Client: A tryptophan sits among the strands at this site on RsfS, the bacterial ribosomal silencing factor. The target's sequence is: MNNLDIAKAIGKAAQDKKASRLVIQDLRNRSDICDYQVVCSASSDRQTQAICSSIEEYLKKNLQVRPIAIEGKQTGHWILIDYGSVIVHVFLEEIRDYYALEDLWSDADLVHLED

The starting nanobody, numbered sequentially along its chain and not by an antibody scheme, is: QVQLVESGGGSVQAGGSLRLSCAASGNTSNTKVYGWFRQAPGKEREGVAALSLVRGSAYYADSVKGRFTVSLDNAKNTVYLQMNSLKPEDTALYYCAASNSLLALMYFQAPFFNYWGQGTQVTVSA

Here is the predicted structure of the unmutated complex.
């Protein structure tokens, strides 16, 4: 299982819970921290938490992959899921706009999911 | 509730080595990232090296890769920065920092670190 497949599976699981503004950035030549970064948003803390649970369950069931760490799930304002070479951010919309995380890597190639 | 105390700073000629120490005390059970920052006169504080306790791996600024090594002695709760092949541009006040969040690793910027030491001066002469 390669890291691109993990990033795409995360994207699919997030879409299943209606995540908005889903972006997958290819950071393999831009960062030592990870190969891919998945960023998405939701309108409520309950929805961010549901997205996080969907990601965890989908990857566990289908890929037998578990995160190294999860942060921020209790509040649901900014959830970070560390899968090692793939990092996931699930934001409340307004928190994402404030930090503009993906703008740090604005020239990164984007990974597109199938419709 | 984490206290950080740096030591090991000093003066050295270019090409020399120093080892900085950062003794961590208090409730460190939630610490996820240790970092070393430096600030030269008239410049902004910059990240130098980070150690992720979650991943067990170290990360370095490009300017110090291959010359600096960060490590942790769990028994002493002490973080080290081994600095080799020192250059005059390494002259700065060096700070130890700690964070309870992996965001400190992802961004490696001062606002993401909860706890800071007082700093130790490193001076590298030509």
């Amino acid at each position: 299982m390669n890291n691109l497949d993990i990033a795409k599976a995360i994207g699919k699981a997030a879409q299943d819970k209606k995540a908005s503004r889903l972006v997958i950035q290819d950071l393999r030549n831009r960062s030592d921290i990870c190969d891919y970064q998945v960023v998405c948003s939701a309108s409520s803390d309950r929805q961010t938490q549901a997205i996080c649970s969907s990601i965890e369950e989908y990857l566990k069931k289908n890929l037998q992959v578990r995160p190294i760490a999860i942060e921020g799930k209790q509040t649901g304002h900014w959830i970070l899921i560390d899968y090692g070479s793939v990092i996931v951010h699930v934001f409340l919309e307004e928190i994402r706009d404030y930090y503009a995380l993906e703008d740090l890597w604005s020239d990164a190639d984007l990974v597109h999911l199938e419709d | 509730q984490v206290q950080l105390v740096e030591s090991g700073g000093g003066s050295v000629q270019a090409g020399g080595s120093l080892r900085l120490s950062c003794a961590a005390s208090g409730n460190t059970s939630n610490t996820k990232v240790y970092g070393w920052f430096r600030q030269a006169p008239g410049k902004e504080r910059e990240g130098v090296a980070a150690l992720s306790l979650v991943r067990g791996s170290a990360y370095y600024a490009d300017s110090v890769k291959g010359r600096f090594t960060v490590s942790l002695d769990n028994a002493k709760n002490t973080v080290y920065l081994q600095m080799n092949s020192l250059k005059p541009e390494d002259t700065a006040l060096y700070y130890c920092a700690a964070s309870n969040s992996l965001l400190a690793l992802m961004y490696f910027q001062a606002p993401f670190f909860n706890y800071w030491g007082q700093g130790t001066q490193v001076t590298v002469s030509a």

Consultant: Every structure and change in binding here is predicted, not measured. Each step edits the working design, the best so far, and only improvements carry forward.

Client: Take Ser57 to Lys in CDR2, with Asn100 to Glu and Pro111 to Arg in CDR3. Only Asn100 reaches the target, grazing its Glu71. Would this variant bind better or worse?

Consultant: Better, by prediction, so all three stay. Lys57 makes no lasting contact, Glu100 still grazes Glu71, and Arg111 brushes target Tyr99 and Leu101. Binder Tyr107 gains contacts with target His89 and Trp105, which may help, but no single edit can be credited.

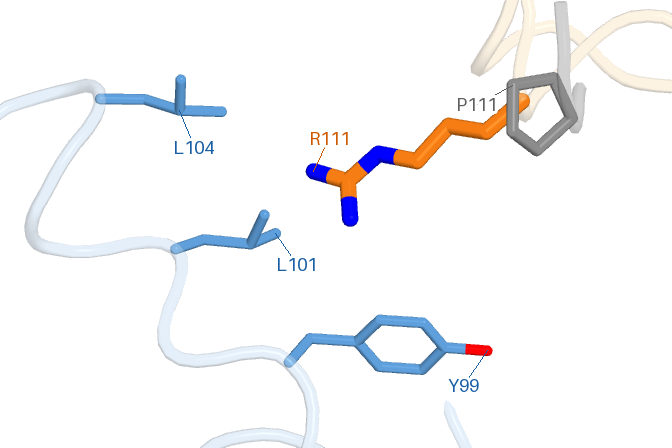
Pro111 to Arg, with the old side chain gray, the new one orange, and target Tyr99, Leu101 and Leu104 blue. Dashes in these pictures mark polar contacts in a single prediction; the description keeps to bonds found in a majority of the models.

Client: CDR2's Arg55 forms a salt bridge with target Asp82, hydrogen-bonds to the backbone of Ile33 and Gly84, and rests against Gly84. CDR3's Leu102 lies against target Glu71 and Leu80, its backbone bonding to Glu71. Can Arg55 to Asp with Leu102 to Phe be considered beneficial?

Consultant: No, it is predicted to be highly detrimental, and no reliable pose emerges. Asp55 might repel target Asp82, though the larger ring could also interfere.

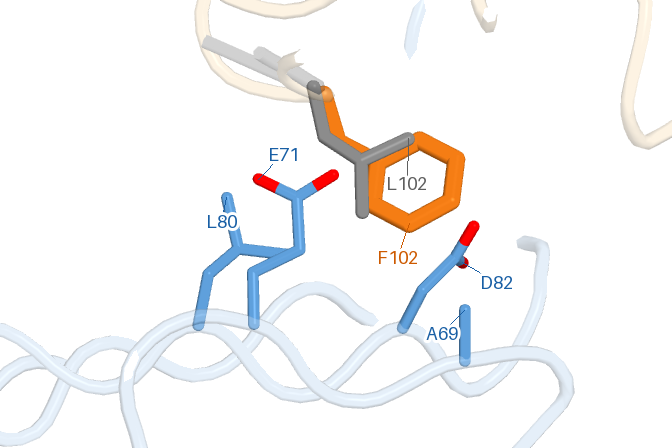
Leu102 to Phe, with target Ala69, Glu71, Leu80 and Asp82.

Client: Consider Arg55 to Lys, Leu102 to Tyr and Met106 to Trp. That CDR3 methionine touches target Ile33 and Ile87. Does this variant bind less well?

Consultant: Yes, far less well in the prediction, with no dependable placement. Crowding or loss of arginine's hydrogen bonds could be responsible.

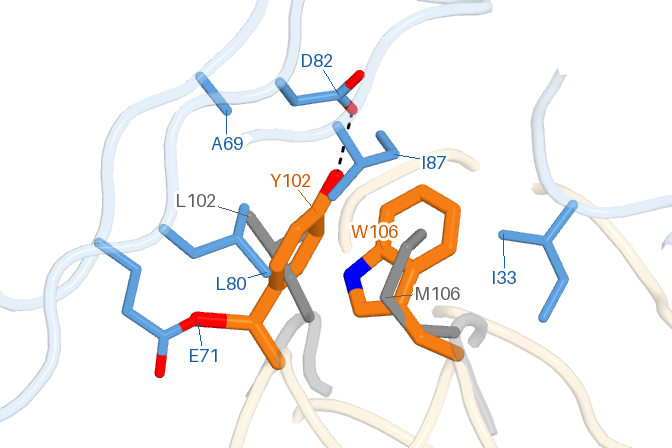
Met106 to Trp and Leu102 to Tyr, with target Ile33, Glu71, Leu80 and Ile87.

Client: Binder Tyr107 hydrogen-bonds to target His89 and nestles against it, Leu101, Leu104 and Trp105. Does Tyr107 to Gln with Arg55 to Lys make a stronger binder?

Consultant: No, a much weaker one is expected. Its pose is too uncertain for contacts to separate the edits.

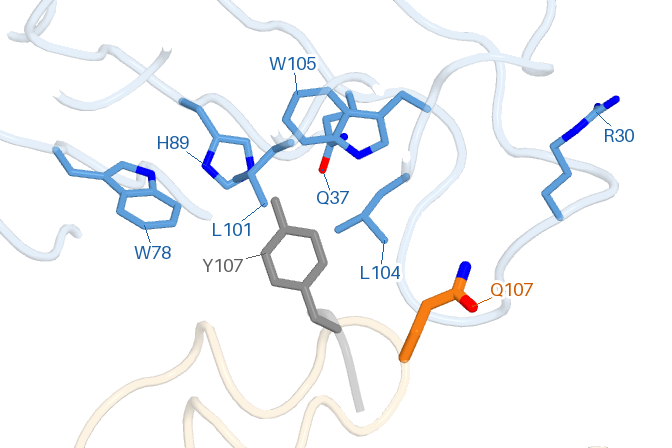
Tyr107 to Gln, overlaid on the earlier pose, with target His89, Leu101, Leu104 and Trp105.

Client: CDR2's Tyr59 lies against target Asp32 and Ile33. We are deciding what to keep, so should Tyr59 to His bind worse?

Consultant: Yes, far worse, as modelled. His59 hydrogen-bonds to Asp32 but loses the packing, and binder Leu102 leaves target Leu80. The smaller, more polar ring probably covers this loop poorly.

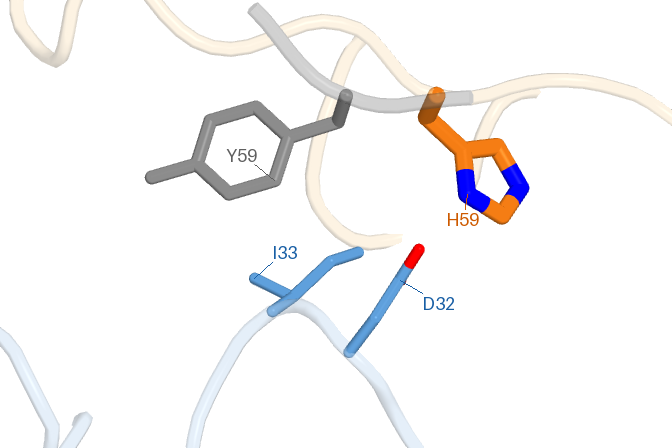
Tyr59 to His, with target Asp32 and Ile33.

Client: At that same loop, would Tyr59 to Asp bind better or worse than the working design?

Consultant: Far worse, by prediction. Asp59 still touches target Ile33 but brings negative charge beside Asp32, so repulsion probably compounds the loss of the ring.

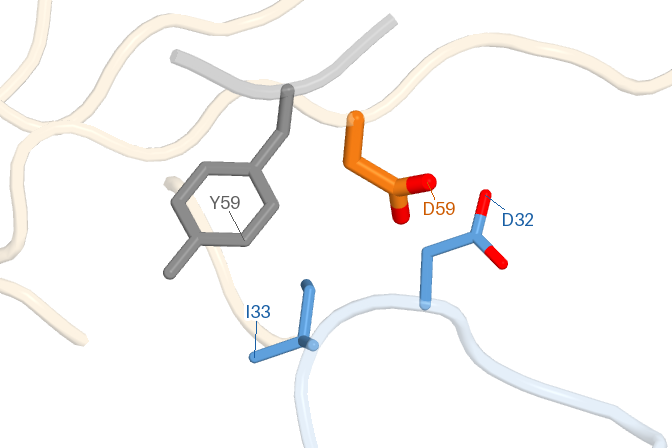
Tyr59 to Asp, with target Asp32 and Ile33.

Client: Is Arg55 to Lys beneficial by itself, facing target Asp82 and the nearby backbone?

Consultant: No, the computed penalty is large. Lys55 keeps the salt bridge but loses the backbone hydrogen bonds and the contact with target Gly84. Charge alone seems insufficient: arginine's flat, branched tip can bond to several partners in a geometry lysine cannot match.

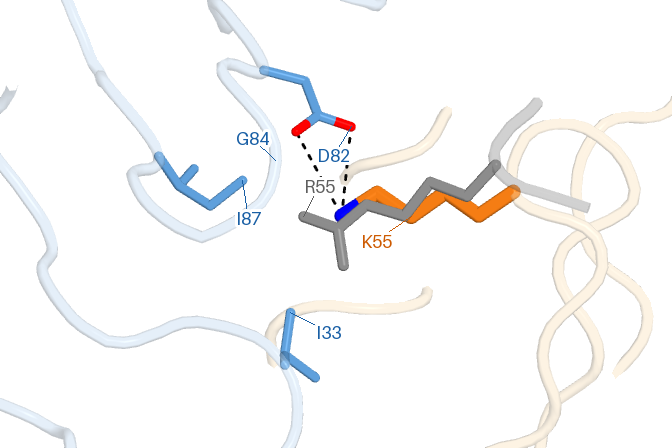
Arg55 to Lys, with target Ile33, Asp82, Gly84 and Ile87.

Client: In CDR3, Ala104 has no lasting contact, while Tyr107 sits against target His89 and its hydrophobic neighbors. Does Ala104 to Gly with Tyr107 to Phe bind less well?

Consultant: No, it is predicted to bind better, and becomes the working design. Neither new residue holds a steady contact, so the contacts don't explain the gain.

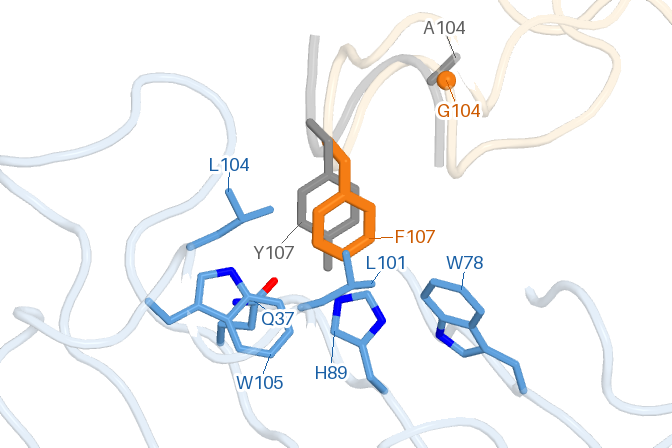
Tyr107 to Phe and Ala104 to Gly, with target His89, Leu101, Leu104 and Trp105.

Client: This step combines Tyr59 to His, Phe107 to Asn and Arg111 to Met. Tyr59 covers target Asp32 and Ile33, Phe107 has no steady partner, and Arg111 skims target Tyr99 and Leu101. Is it stronger?

Consultant: No, weaker, as modelled. His59 keeps the packing and bonds to Asp32's backbone, Met111 rests on Tyr99, and Asn107 grazes target Ile33, Leu104 and Trp105. These contacts don't explain the loss, though His59 was unfavorable alone.

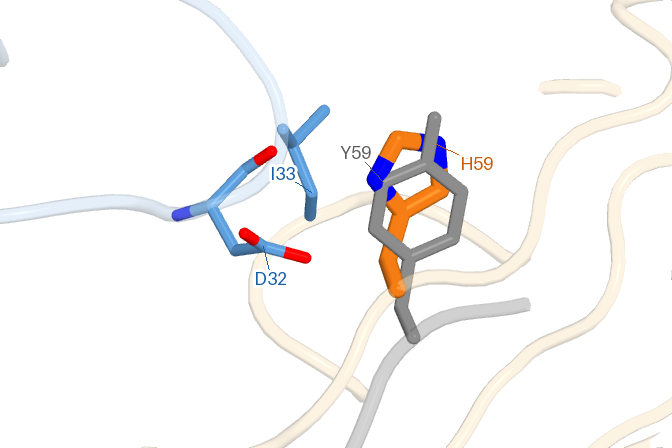
Tyr59 to His, with target Asp32 and Ile33.

Client: CDR3's Leu103 leans on target Trp78 and Leu80. Should Leu103 to Met, with Tyr59 to Val and Phe107 to Met, bind worse?

Consultant: Yes, worse is the prediction. Met103 keeps both partners, and Met107 reaches target Trp78, Leu101 and Leu104. Val59 touches only Ile33, however, and binder Lys65 loses its salt bridge to target Asp32. Loosening that loop may outweigh the added packing.

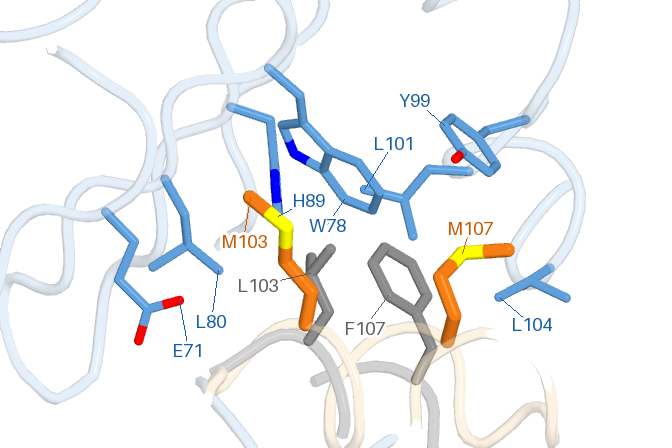
Phe107 to Met and Leu103 to Met, with target Trp78, Leu80, Leu101 and Leu104.

Client: CDR3's Gln109 touches target Leu104, and Arg55 still holds target Asp82. Would Arg55 to Met with Gln109 to Tyr bind better or worse?

Consultant: Far worse in the model, and in a different pose. Met55 merely brushes target Tyr99, while Tyr109 lies against target Ala69, Glu71, Leu80 and Asp82, hydrogen-bonding to the last. Losing the arginine plausibly lets the binder shift.

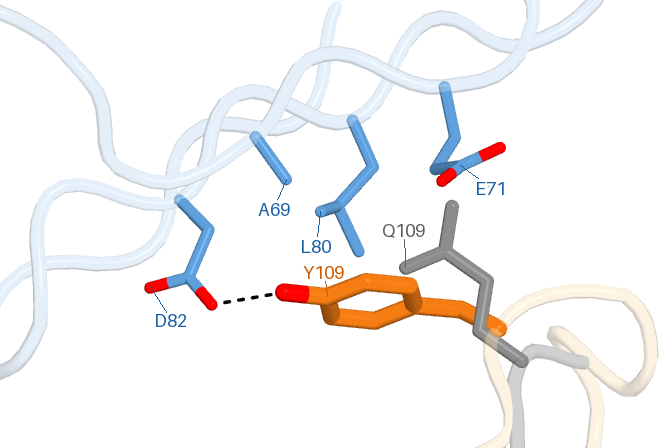
Gln109 to Tyr, with the old binder overlaid on the new pose beside target Ala69, Glu71, Leu80 and Asp82.

Client: Binder Met106 now only grazes target Ile33. Can Met106 to Tyr be regarded as beneficial?

Consultant: Yes, a benefit is predicted, and it carries forward. Tyr106 fits against target Ile33, Ile87, His89, Leu101 and Trp105, and hydrogen-bonds to Gln37 and His89. Its ring probably fills a largely hydrophobic pocket while its hydroxyl satisfies the polar groups there. Binder Phe108 also gains contact with target Leu104 and Trp105.

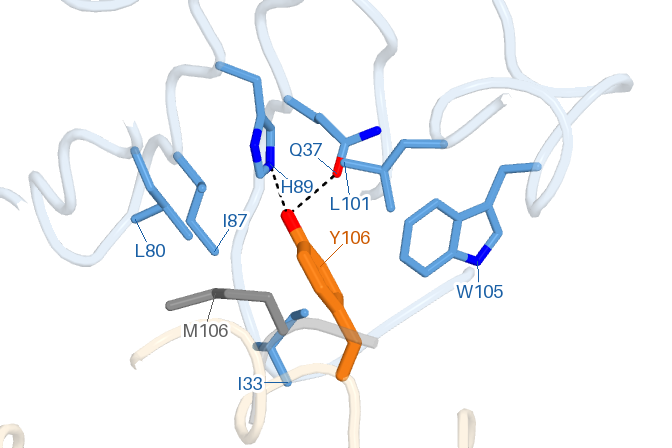
Met106 to Tyr, with target Ile33, Gln37, Ile87, His89, Leu101 and Trp105.

Client: CDR3's Asn114 has no regular target partner. Does Asn114 to Asp bind less well?

Consultant: No, about as well, by prediction. Asp114 finds no partner either, which probably makes its charge unimportant. The working design keeps Asn114.

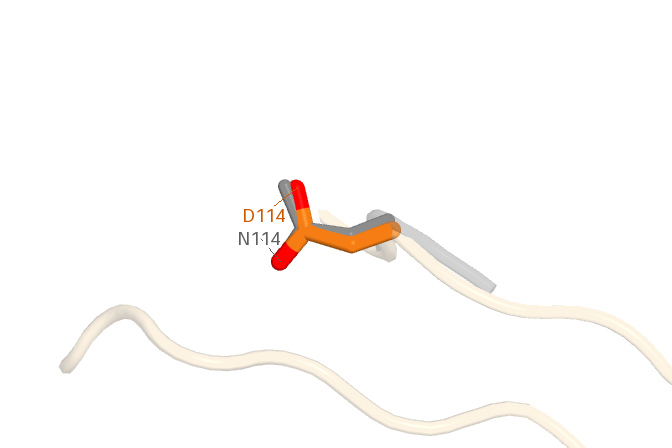
Asn114 to Asp, with no target residue near enough to draw.

Client: Binder Ser101 hydrogen-bonds to target Glu71, Leu102 covers target Ala69, Glu71 and Leu80, and Arg55 and Tyr106 sit as described. Do Arg55 to Tyr, Ser101 to Gly, Leu102 to Val and Tyr106 to Arg together make a stronger binder?

Consultant: No, a far weaker one is predicted, without a trustworthy pose. Several anchors change together, so the blame cannot be divided.

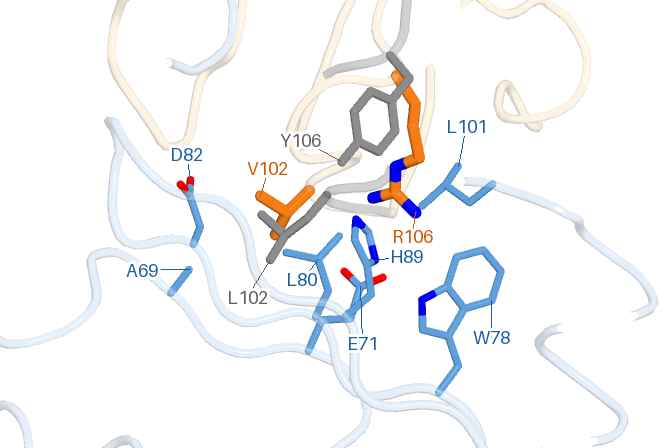
Tyr106 to Arg and Leu102 to Val, overlaid on the earlier pose, with target Glu71, Trp78, Leu80 and His89.

Client: Now take Asn30 to Asp in CDR1, with Leu103 to Thr, Phe108 to Gly and Ala110 to Pro in CDR3. Leu103 touches target Trp78 and Leu80, Phe108 touches target Leu104 and Trp105, and the others lack steady contacts. Should we expect worse binding?

Consultant: No, it is expected to bind better, so all four stay. Thr103 retains only Trp78, and the other new residues make no lasting contact. The contacts don't explain this gain; glycine and proline might favor a suitable loop shape, but no edit is isolated.

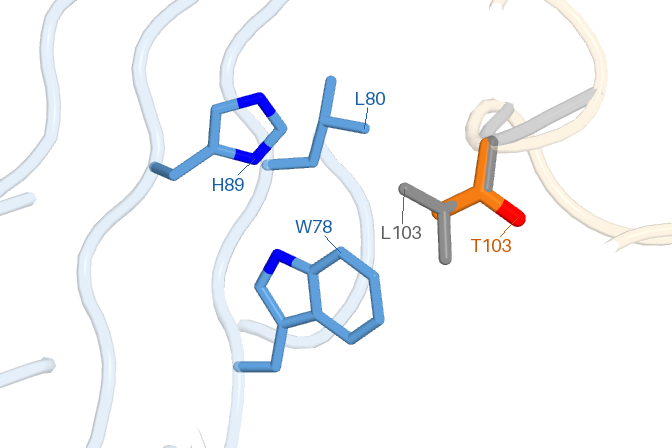
Leu103 to Thr, with target Trp78, Leu80 and His89.

Client: With Thr103 resting on target Trp78, would Thr103 to Lys bind better or worse?

Consultant: Neither; the prediction is about the same, so Thr103 stays. Lys103 keeps Trp78 and forms a salt bridge with target Glu71, while binder Lys32 loses its own. One bridge apparently replaces the other.

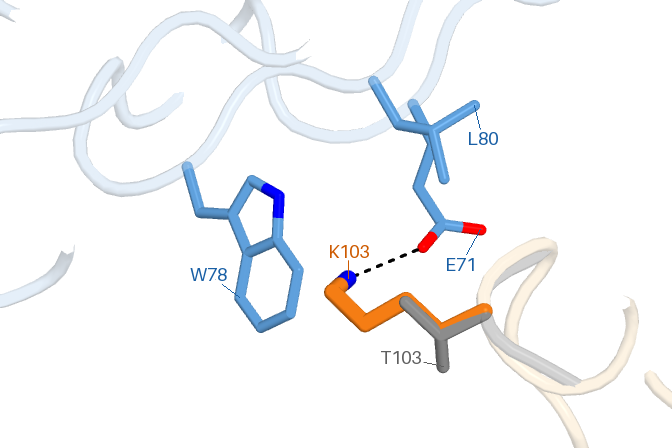
Thr103 to Lys, with target Glu71, Trp78 and Leu80.

Client: CDR3's Phe112 sits against target Trp78, Tyr99 and Leu101. Is Phe112 to Ile beneficial?

Consultant: No, it is detrimental as modelled. Ile112 loses Leu101, and binder Arg55, Leu102 and Tyr106 each shed some packing, despite new contacts elsewhere. A broad ring probably spans this patch better than a branched chain.

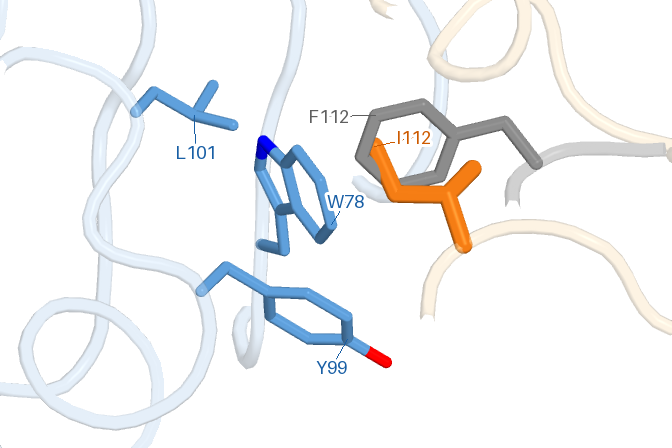
Phe112 to Ile, with target Trp78, Tyr99 and Leu101.

Client: Binder Phe112 spans that patch, and Tyr106 bonds to target Gln37 and His89 in its pocket. Does Tyr106 to Arg with Phe112 to Tyr bind less well?

Consultant: Yes, far less well, by prediction. Arg106 bonds to Gln37 and touches target Leu101 but loses the other pocket contacts, while Tyr112 keeps only Trp78. Both edits add polarity at largely hydrophobic surfaces, and either could be costly.

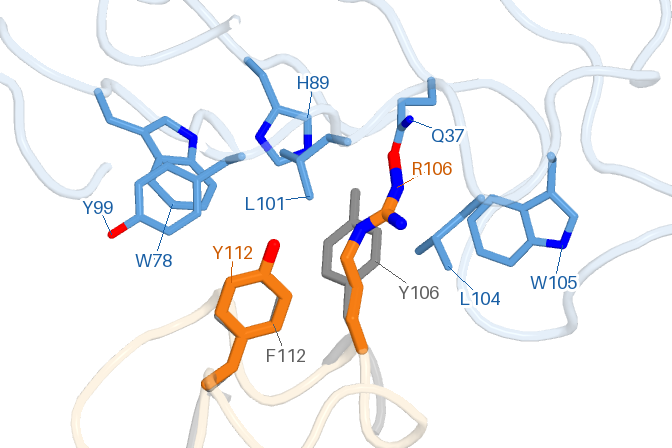
Tyr106 to Arg and Phe112 to Tyr, with target Gln37, Trp78, His89, Tyr99 and Leu101.

Client: Which design comes out best overall?

Consultant: The one carrying Asn30 to Asp, Ser57 to Lys, Asn100 to Glu, Leu103 to Thr, Ala104 to Gly, Met106 to Tyr, Tyr107 to Phe, Phe108 to Gly, Ala110 to Pro and Pro111 to Arg. It is predicted to bind far better than the start, with a confidently modelled interface. Its sequence is: QVQLVESGGGSVQAGGSLRLSCAASGNTSDTKVYGWFRQAPGKEREGVAALSLVRGKAYYADSVKGRFTVSLDNAKNTVYLQMNSLKPEDTALYYCAASESLTGLYFGQPRFFNYWGQGTQVTVSA

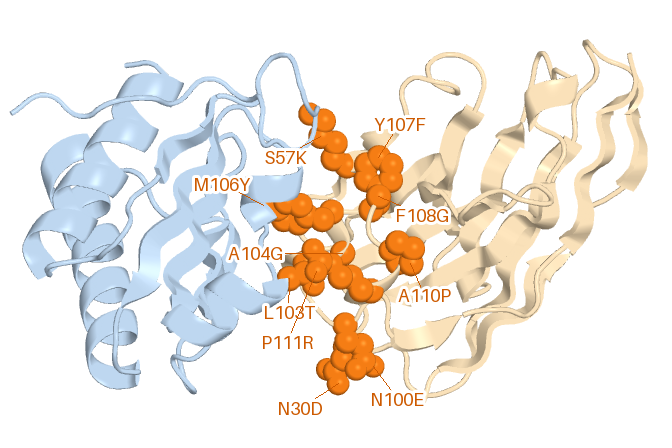
The whole final complex, with the target pale blue, the binder pale orange, and side chains that differ from the start as orange spheres.

Client: What does this target want from a binder?

Consultant: In CDR2, the predictions favor arginine at 55, pairing with target Asp82 while bonding to the loop backbones, and tyrosine at 59, covering target Asp32 and Ile33. In CDR3, they favor tyrosine at 106, combining hydrophobic packing with bonds to target Gln37 and His89, and phenylalanine at 112, across target Trp78, Tyr99 and Leu101. Binder Lys32, Ser101 and Leu102 hold target Glu71, though none is edited alone. Binder position 103 accepts threonine or lysine, and 114 asparagine or aspartate.

The predictions argue against replacing Arg55, even with lysine, against smaller or acidic residues at 59, and against isoleucine at 112. Arginine at 106 and aromatic rings at 102 also look risky, although that evidence comes only from combined edits.